# A minibinder against a PTS sugar transporter IIB subunit

A loop glutamine sits among the methionines, aromatic rings and basic side chains of this site on the PTS sugar transporter subunit IIB from Bacillaceae. A 92-residue minibinder meets it mainly through helices 3 and 4. All structures and effects described here are model predictions, untested by experiment.

Target sequence: MKILLCCAAGMSTSIIVKKMQASAESQGKQYMIKAVDQGKAEDDIKDCDVVLLGPQIRFSLPRFQELGKQYNVPVEVINQMHYGMCNGEAILQHAESMVSKA

Starting binder: MSLDELMDEFAEALKRGDLRAARRAARRLIRAAAGNEEFAHFVRNIYDLFRFARDFEEGKRDAREIAAHVRRESDDPLMVRLAERLERALSQ

A model of the two together, with the target as the first chain:
């Protein structure tokens, strides 16, 4: 599974990616998890299975969902509390639920 | 400058809506707590809530909610201390 995280420009989400990767590895799963700022997301969305938006850019959700429809890629916003606590396990479970719903 | 003083600077800058001062305090705070990646994320997340909010009251409300959650759930003393300061500064 390929997961794209879109975040606010100029901010690294490397700790979120690290924690999601650690959770996936503990379950024996090999996921591709990449974080980009929202200005670059359009180039990457066609090659991923799901897109999660950082809560700071939640008002861009309709634009990203319209773009995701072109490539049959679901787009949702990360829960603010999971994001604030760096809860990589919960964020990973969220991404997994988006694929199983499709 | 101590971590507590930097935390106060960050919280007070946000309270008065001075995002340039808040950004400077955030960078110093993250540097002073080098190696604590969760704390750095918390500081940046709070700052970005104001930077990308539609208005100051939305940023303030969101920051208070996140800070309250962090204060209740985190076992990191730095996270809890900053969360308490944010809640106090952004109340009202």
């Amino acid at each position: 599974m390929k997961i794209l995280l879109c975040c606010a420009a100029g901010m690294s989400t490397s700790i979120i990616v690290k924690k999601m990767q650690a959770s996936a590895e503990s379950q024996g799963k090999q996921y591709m998890i990449k974080a980009v700022d929202q200005g670059k997301a359009e180039d990457d969305i066609k090659d991923c299975d799901v897109v999660l938006l950082g809560p700071q850019i939640r008002f861009s959700l309709p634009r990203f969902q319209e773009l995701g429809k072109q490539y049959n890629v679901p787009v949702e916003v990360i829960n603010q509390m999971h994001y604030g606590m760096c809860n990589g396990e919960a964020i990973l479970q969220h991404a997994e639920s988006m694929v199983s719903k499709a | 400058m101590s971590l507590d003083e930097l935390m106060d600077e960050f919280a007070e800058a946000l309270k008065r809506g001075d995002l340039r001062a808040a950004r400077r305090a955030a960078r110093r705070l993250i540097r002073a707590a080098a190696g604590n990646e969760e704390f750095a994320h918390f500081v940046r997340n709070i700052y970005d809530l104001f930077r990308f909010a539609r208005d100051f009251e939305e940023g303030k409300r969101d920051a208070r909610e996140i800070a309250a959650h962090v204060r209740r759930e985190s076992d990191d003393p730095l996270m809890v201390r900053l969360a308490e300061r944010l809640e106090r500064a952004l109340s009202q």

Each step mutates the running best, initially the starting binder. Residues belong to the binder unless marked as the target's.

## Helix 3 and the following loop

Step 1 makes Arg44Phe in helix 3, where the arginine lies against target Met11. Predicted effect: neutral for binding. Phenylalanine meets the same methionine, suggesting that a ring and the arginine's aliphatic stem serve equally well. Arg44 stays.

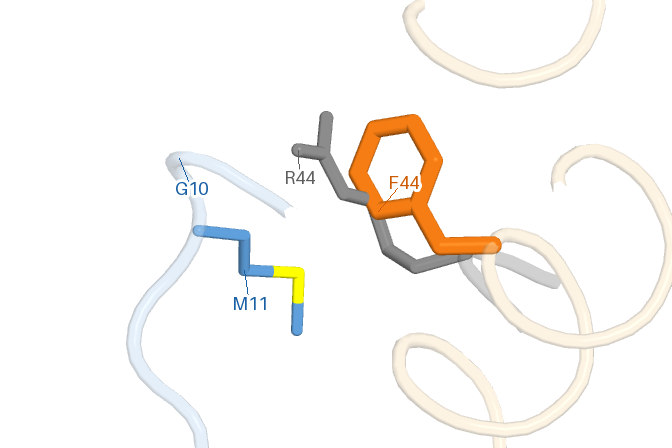
Arg44Phe beside target Gly10 and Met11, with the old side chain gray, the new one orange and target residues blue. Dashes in these pictures mark polar contacts in a single prediction; only those that persist from model to model count as bonds in the text.

Step 2 makes Arg54Trp at a loop position resting on target Phe59. The thing to know about this mutation is that it weakens the predicted interaction. Tryptophan finds no stable contact, and Glu58 also leaves target Phe59. The bulky indole may fit this edge poorly, and Arg54 stays.

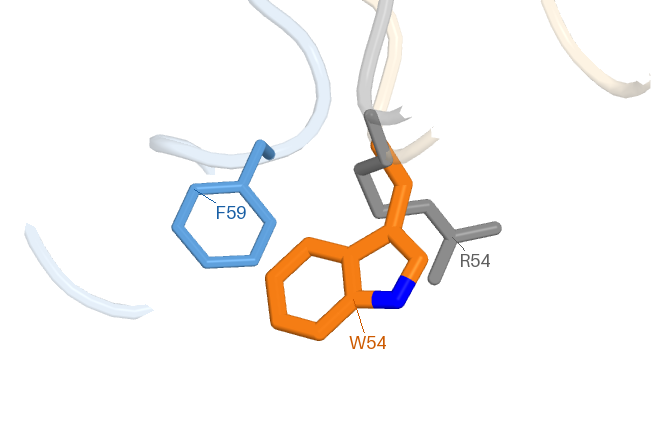
Arg54Trp beside target Phe59.

## The contact helices and their surroundings

Step 3 pairs Asp48Glu in helix 3 with His69Tyr in helix 4. The aspartate touches target Gln56, and the histidine target Met81 and Met85. Once both mutations are made, the modelled interaction is strengthened. These partners are retained, while Leu49 now reaches target Gln56 and Ser74 reaches target Met85. A longer acid or a larger ring against the methionines may seat the helices better, though neither is tested alone. This becomes the running best.

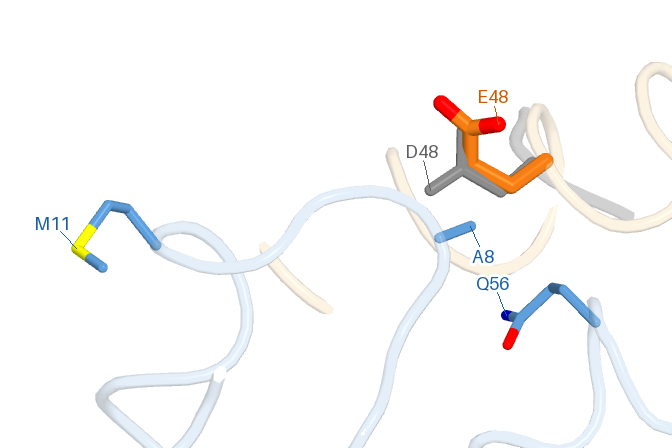
Asp48Glu beside target Ala8, Met11 and Gln56.

Step 4 combines Glu38Thr and Glu87Ile. Glu38, in helix 3, forms a salt bridge with target Lys19 and touches target Cys86; Glu87, in helix 5, has no lasting target contact. With these mutations, the binder is expected to bind just as tightly. Thr38 keeps only the cysteine contact and Ile87 gains none, so the salt bridge appears dispensable. Neither is kept.

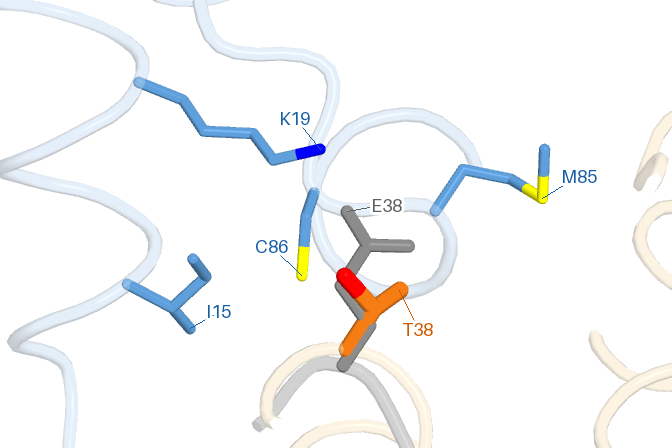
Glu38Thr beside target Ile15, Lys19, Met85 and Cys86.

Step 5 makes Arg27Tyr in helix 2, off the interface. Following this mutation, the binder is predicted to bind as strongly as before. Tyrosine also finds no target partner, which probably explains the indifference. Arg27 stays.

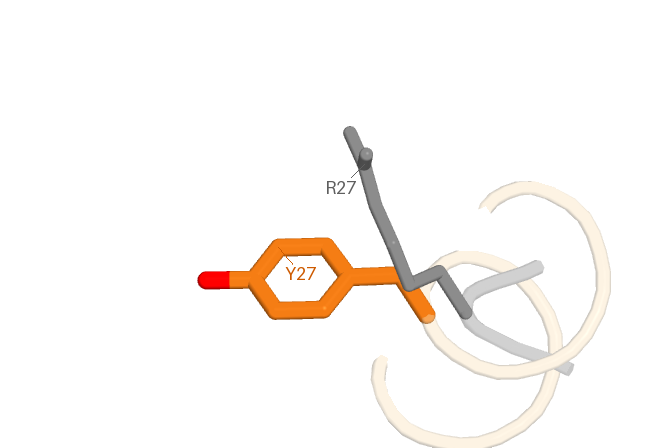
Arg27Tyr, with no target residue close enough to be drawn.

Step 6 combines His41Asn with the reversion Tyr69His. His41, in helix 3, nestles among target Ile15, Ile16, Tyr83 and Cys86 and hydrogen-bonds to that tyrosine's backbone; Tyr69 covers target Met81 and Met85. With both mutations in place, the target is engaged worse in the model than by the running best. Asn41 keeps the hydrogen bond but loses packing against target Ile16 and Tyr83. His69 retains both methionines, while Arg54 and Glu58 leave target Phe59. Reduced packing at either mutated position could be responsible, and both mutations are dropped.

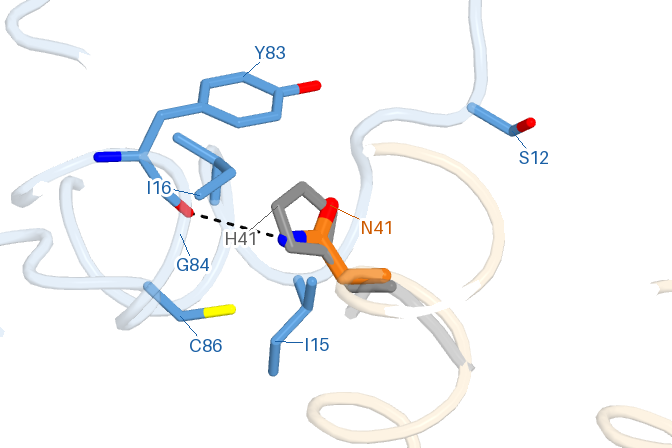
His41Asn among target Ile15, Ile16, Tyr83 and Cys86.

Step 7 makes Glu65Gln in helix 4, where the glutamate only grazes target Gln80 and Met81. Computed effect: neutral for binding. Glutamine just brushes the methionine, so charge seems to matter little at this margin. Glu65 stays.

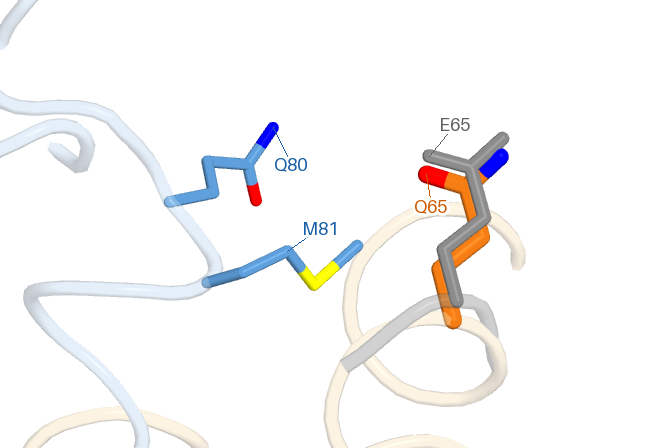
Glu65Gln near target Gln80 and Met81.

Step 8 pairs Glu38Met with Asp62Val. Glu38 contacts target Lys19 and Cys86, and Asp62, in helix 4, forms a salt bridge with target Arg58. The pair is predicted to weaken the interaction. Met38 keeps only the cysteine, Val62 merely skims target Gln80, and Ile66 loses that glutamine. Both acids' salt bridges are gone, but step 4 tolerates losing the one at position 38, so suspicion falls mainly on Asp62Val. Neither is kept.

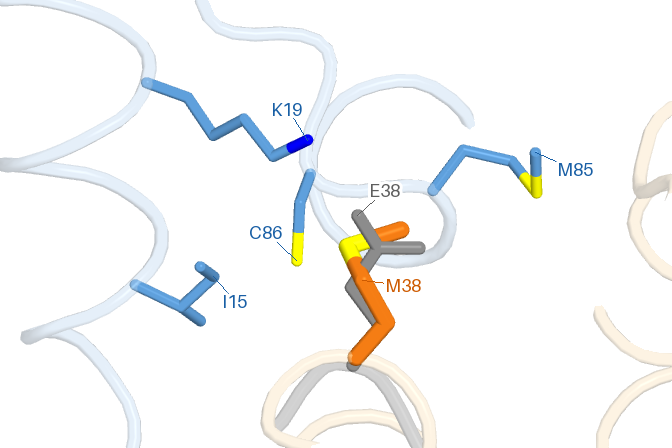
Glu38Met beside target Ile15, Lys19, Met85 and Cys86.

## Around target Gln56 and the methionine patch

Step 9 combines Glu48His, Val70Gln and Ser74Phe. Glu48 lies against target Gln56, while Val70 in helix 4 and Ser74 in the next loop touch target Met85. Once these mutations are made, the predicted interaction is severely undermined. His48 touches target Met11 and Gln56, Gln70 hydrogen-bonds to the backbone of target Gly84, and Glu65 gains target Met81. However, Gln70 and Glu73 no longer pack against target Met85, and Phe74 hardly reaches it. Uncovering this nonpolar side chain may contribute, as may losing the acid at position 48. All three are dropped.

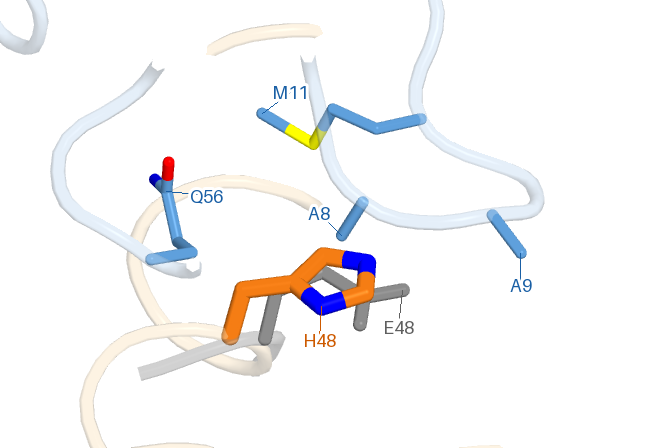
Glu48His beside target Ala8, Ala9, Met11 and Gln56.

Step 10 makes Glu58Arg, Glu65Leu and Tyr69Val along helix 4. Glu58 forms a salt bridge with target Arg58 and touches target Phe59, Glu65 grazes target Gln80 and Met81, and Tyr69 covers target Met81 and Met85. With these mutations, the binder is expected to bind less tightly. The new arginine has no stable partner, Leu65 remains marginal, and Val69 keeps both methionines. Leu49, Arg54 and Ser74 lose contacts, while Glu48 and Phe52 gain some. Replacing an acid with a positive charge opposite target Arg58 is a plausible cause, though not an isolated one. The running best stands.

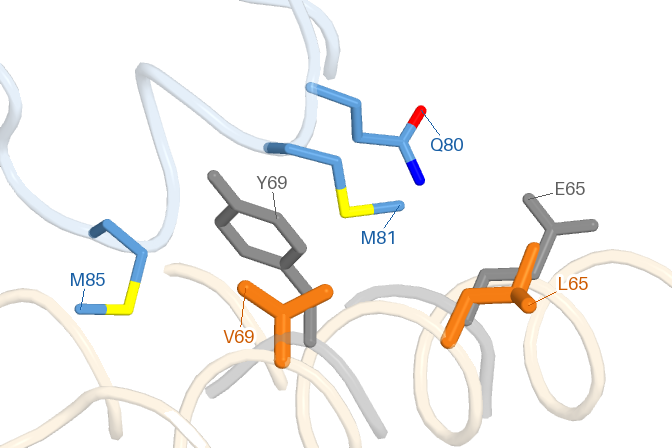
Tyr69Val and Glu65Leu beside target Gln80, Met81 and Met85.

Step 11 makes Leu49Gln in helix 3, where leucine leans on target Gln56. Following this mutation, the binder is predicted to bind more weakly. Gln49 only brushes target Gln56 and Gln80, although Glu48 gains a hydrogen bond to the former. The position probably prefers a nonpolar side chain, since an amide is costly to remove from water without a partner. Leu49 stays.

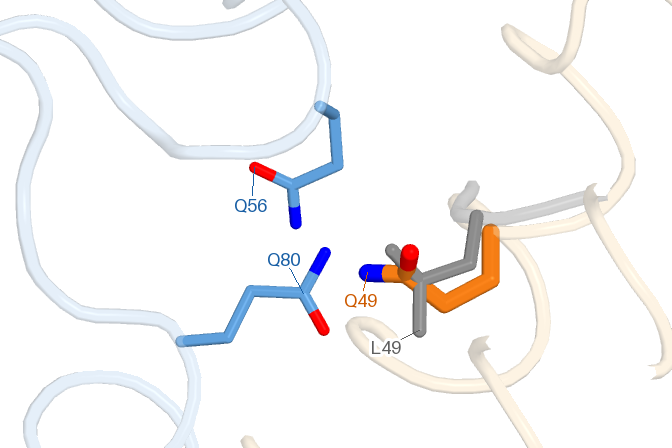
Leu49Gln near target Gln56 and Gln80.

Step 12 makes Val70Ala, shortening a side chain that rests on target Met85. With alanine in place, the target is engaged as well in the model as by the running best. Ala70 scarcely reaches that methionine, Glu73 leaves it, and Leu49 leaves target Gln56. New contacts may compensate: His41 with target Gly84, Glu48 with target Met11, and a hydrogen bond between Glu65 and target Gln80. Val70 stays.

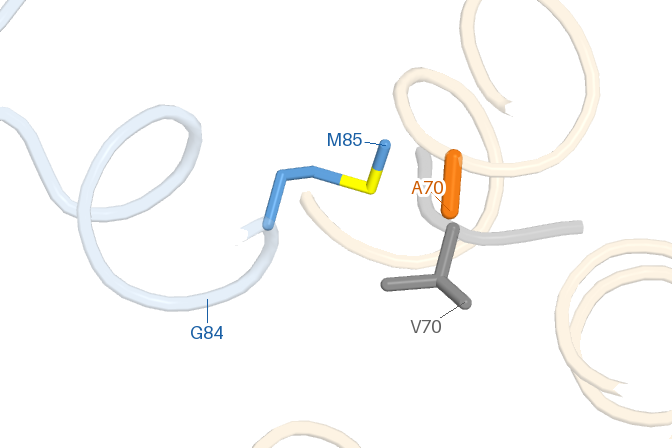
Val70Ala beside target Gly84 and Met85.

Step 13 combines Glu37Asn, Glu65Asp and Val70Tyr. Glu37, in helix 3, touches target Ile15 and pairs with target Lys18; Glu65 skims target Gln80 and Met81; Val70 meets target Met85. Predicted effect: unfavorable for binding. Tyr70 lies against target Gly84 and Met85 and hydrogen-bonds to the glycine's backbone, and Asp65 reaches target Met81. But Asn37 loses the salt bridge, Asn45 its hydrogen bond to target Gln56, and Glu58 its contact with target Phe59. The missing charge pair, or a shift forced by the large ring, may outweigh the gains. None is kept.

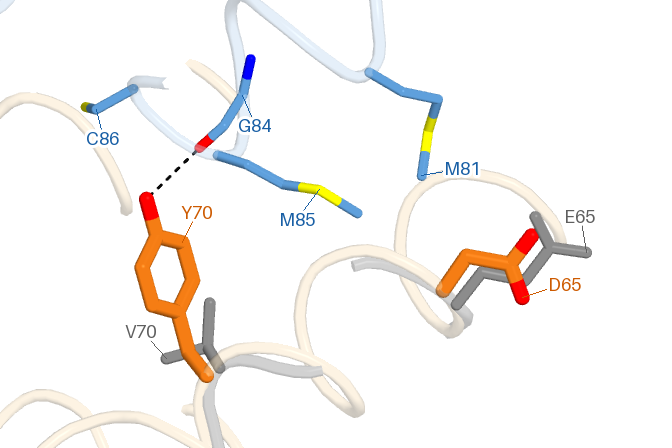
Val70Tyr and Glu65Asp near target Met81, Gly84 and Met85, with the old binder laid onto the new pose.

Step 14 makes Asn45Leu in helix 3, where asparagine hydrogen-bonds to target Gln56 and touches target Tyr83. The thing to know about this mutation is that it strengthens the predicted interaction. Leucine packs against both residues, while Glu48 takes up a hydrogen bond to target Gln56 and Glu65 forms one to target Gln80. A nonpolar side chain likely suits the tyrosine ring, with the neighboring acid satisfying the glutamine. This becomes the running best.

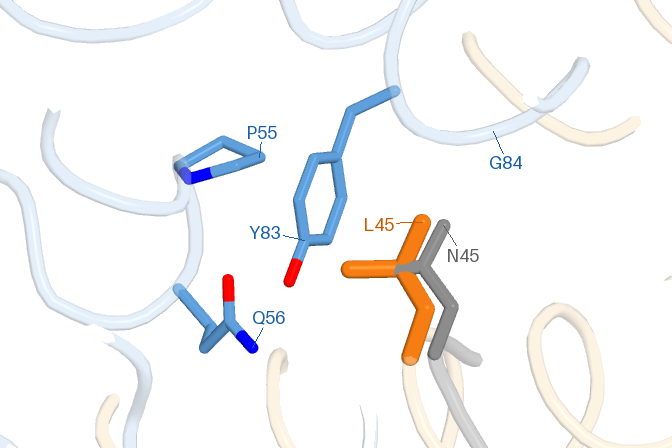
Asn45Leu among target Pro55, Gln56, Tyr83 and Gly84.

## The flanks of the site

Step 15 makes Phe52Gly in helix 3, where the ring lies on target Ala8. Once it is made, the modelled interaction is undermined. Glycine only skirts target Gln56 and Phe59. Leu45 leaves target Gln56, and Glu48 loses both its hydrogen bond there and its contact with target Ala8, while gaining target Met11. The ring may brace this cluster, and glycine may also loosen the helix. Phe52 stays.

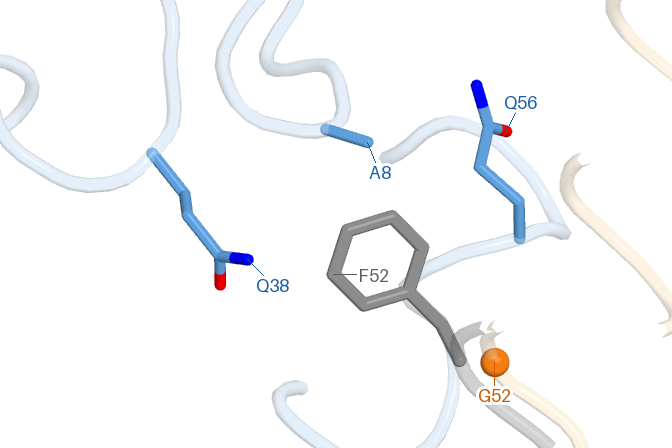
Phe52Gly near target Ala8, Gln38 and Gln56.

Step 16 combines Glu38Lys, Glu65His and Tyr69Leu. Glu38 contacts target Lys19 and Cys86, Glu65 now meets target Gln80 and Met81, and Tyr69 spans target Met81 and Met85. With these mutations, the binder is expected to bind far less tightly. Lys38 brings a like charge close to target Lys19, His65 loses the hydrogen bond and methionine contact, and Leu69 no longer reaches target Met85. Repulsion and thinner packing probably add up, in unknown proportions. All three are dropped.

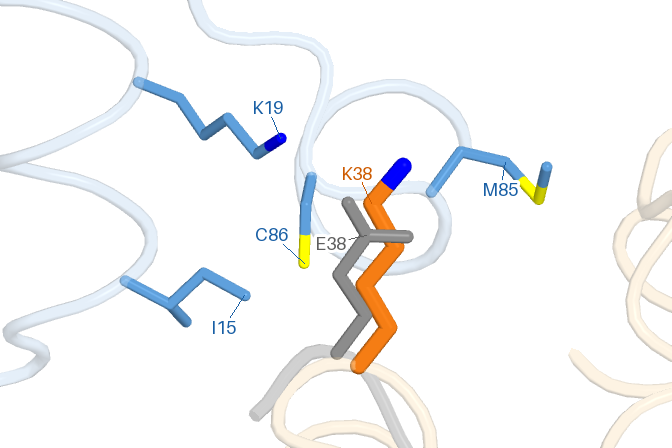
Glu38Lys beside target Ile15, Lys19, Met85 and Cys86.

Step 17 combines Ala21Arg, Arg54Pro and Ile66Leu. Ala21, in helix 2, has no target partner, Arg54 rests on target Phe59, and Ile66, in helix 4, touches target Gln80. Following these mutations, the binder is predicted to bind more strongly. Arg21 stays off the interface, Pro54 keeps the phenylalanine, and Leu66 spans target Gln80 and Met81. Target Gln80 gains packing from Leu49 and a backbone hydrogen bond with Asp62, losing its bond to Glu65, while Glu73 leaves target Met85. Proline may stiffen the loop and leucine may fit better, but no single mutation can be credited. All three are kept.

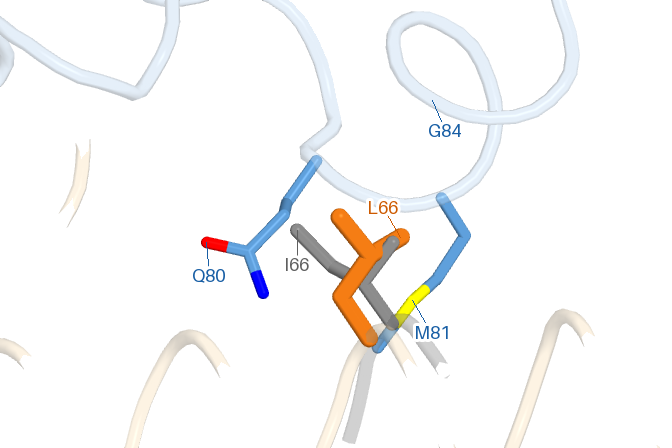
Ile66Leu beside target Gln80, Met81 and Gly84.

## The whole interface

The best design overall comes from step 17. It carries Ala21Arg, Asn45Leu, Asp48Glu, Arg54Pro, Ile66Leu and His69Tyr, has a confidently modelled interface, and is predicted to bind far better than the start.

Final binder: MSLDELMDEFAEALKRGDLRRARRAARRLIRAAAGNEEFAHFVRLIYELFRFAPDFEEGKRDARELAAYVRRESDDPLMVRLAERLERALSQ

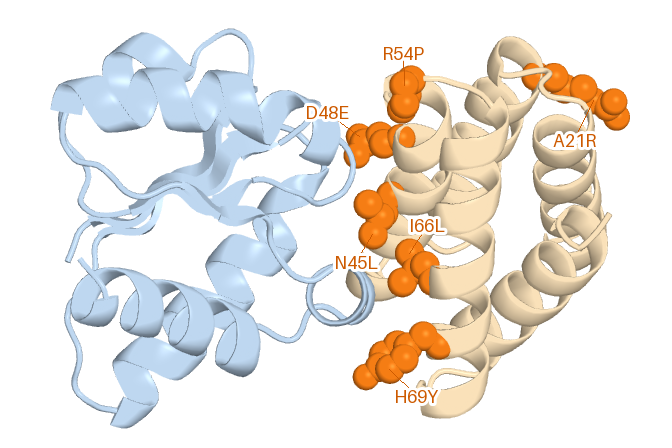
The final complex, with the target pale blue, the binder pale orange and side chains that differ from the start as orange spheres.

On helix 3, the predictions favor nonpolar packing around target Gln56 and Tyr83, with a polar partner for the glutamine. Leu45, Leu49 and Phe52 have the clearest support, each from a single mutation, and Glu48 supplies the hydrogen bond. Combined mutations point less directly to histidine at 41, proline at 54 against target Phe59, leucine at 66 and tyrosine at 69 over the target's methionine patch, and acids at 58 and 62 facing target Arg58.

Positions 27, 44 and 65 tolerate the single mutations tried, as does 70 with alanine, and threonine appears acceptable at 38. The predictions disfavor glutamine at 49, glycine at 52 and tryptophan at 54. More tentatively, they argue against large side chains at 70 and against positive charges facing target Lys19 or Arg58.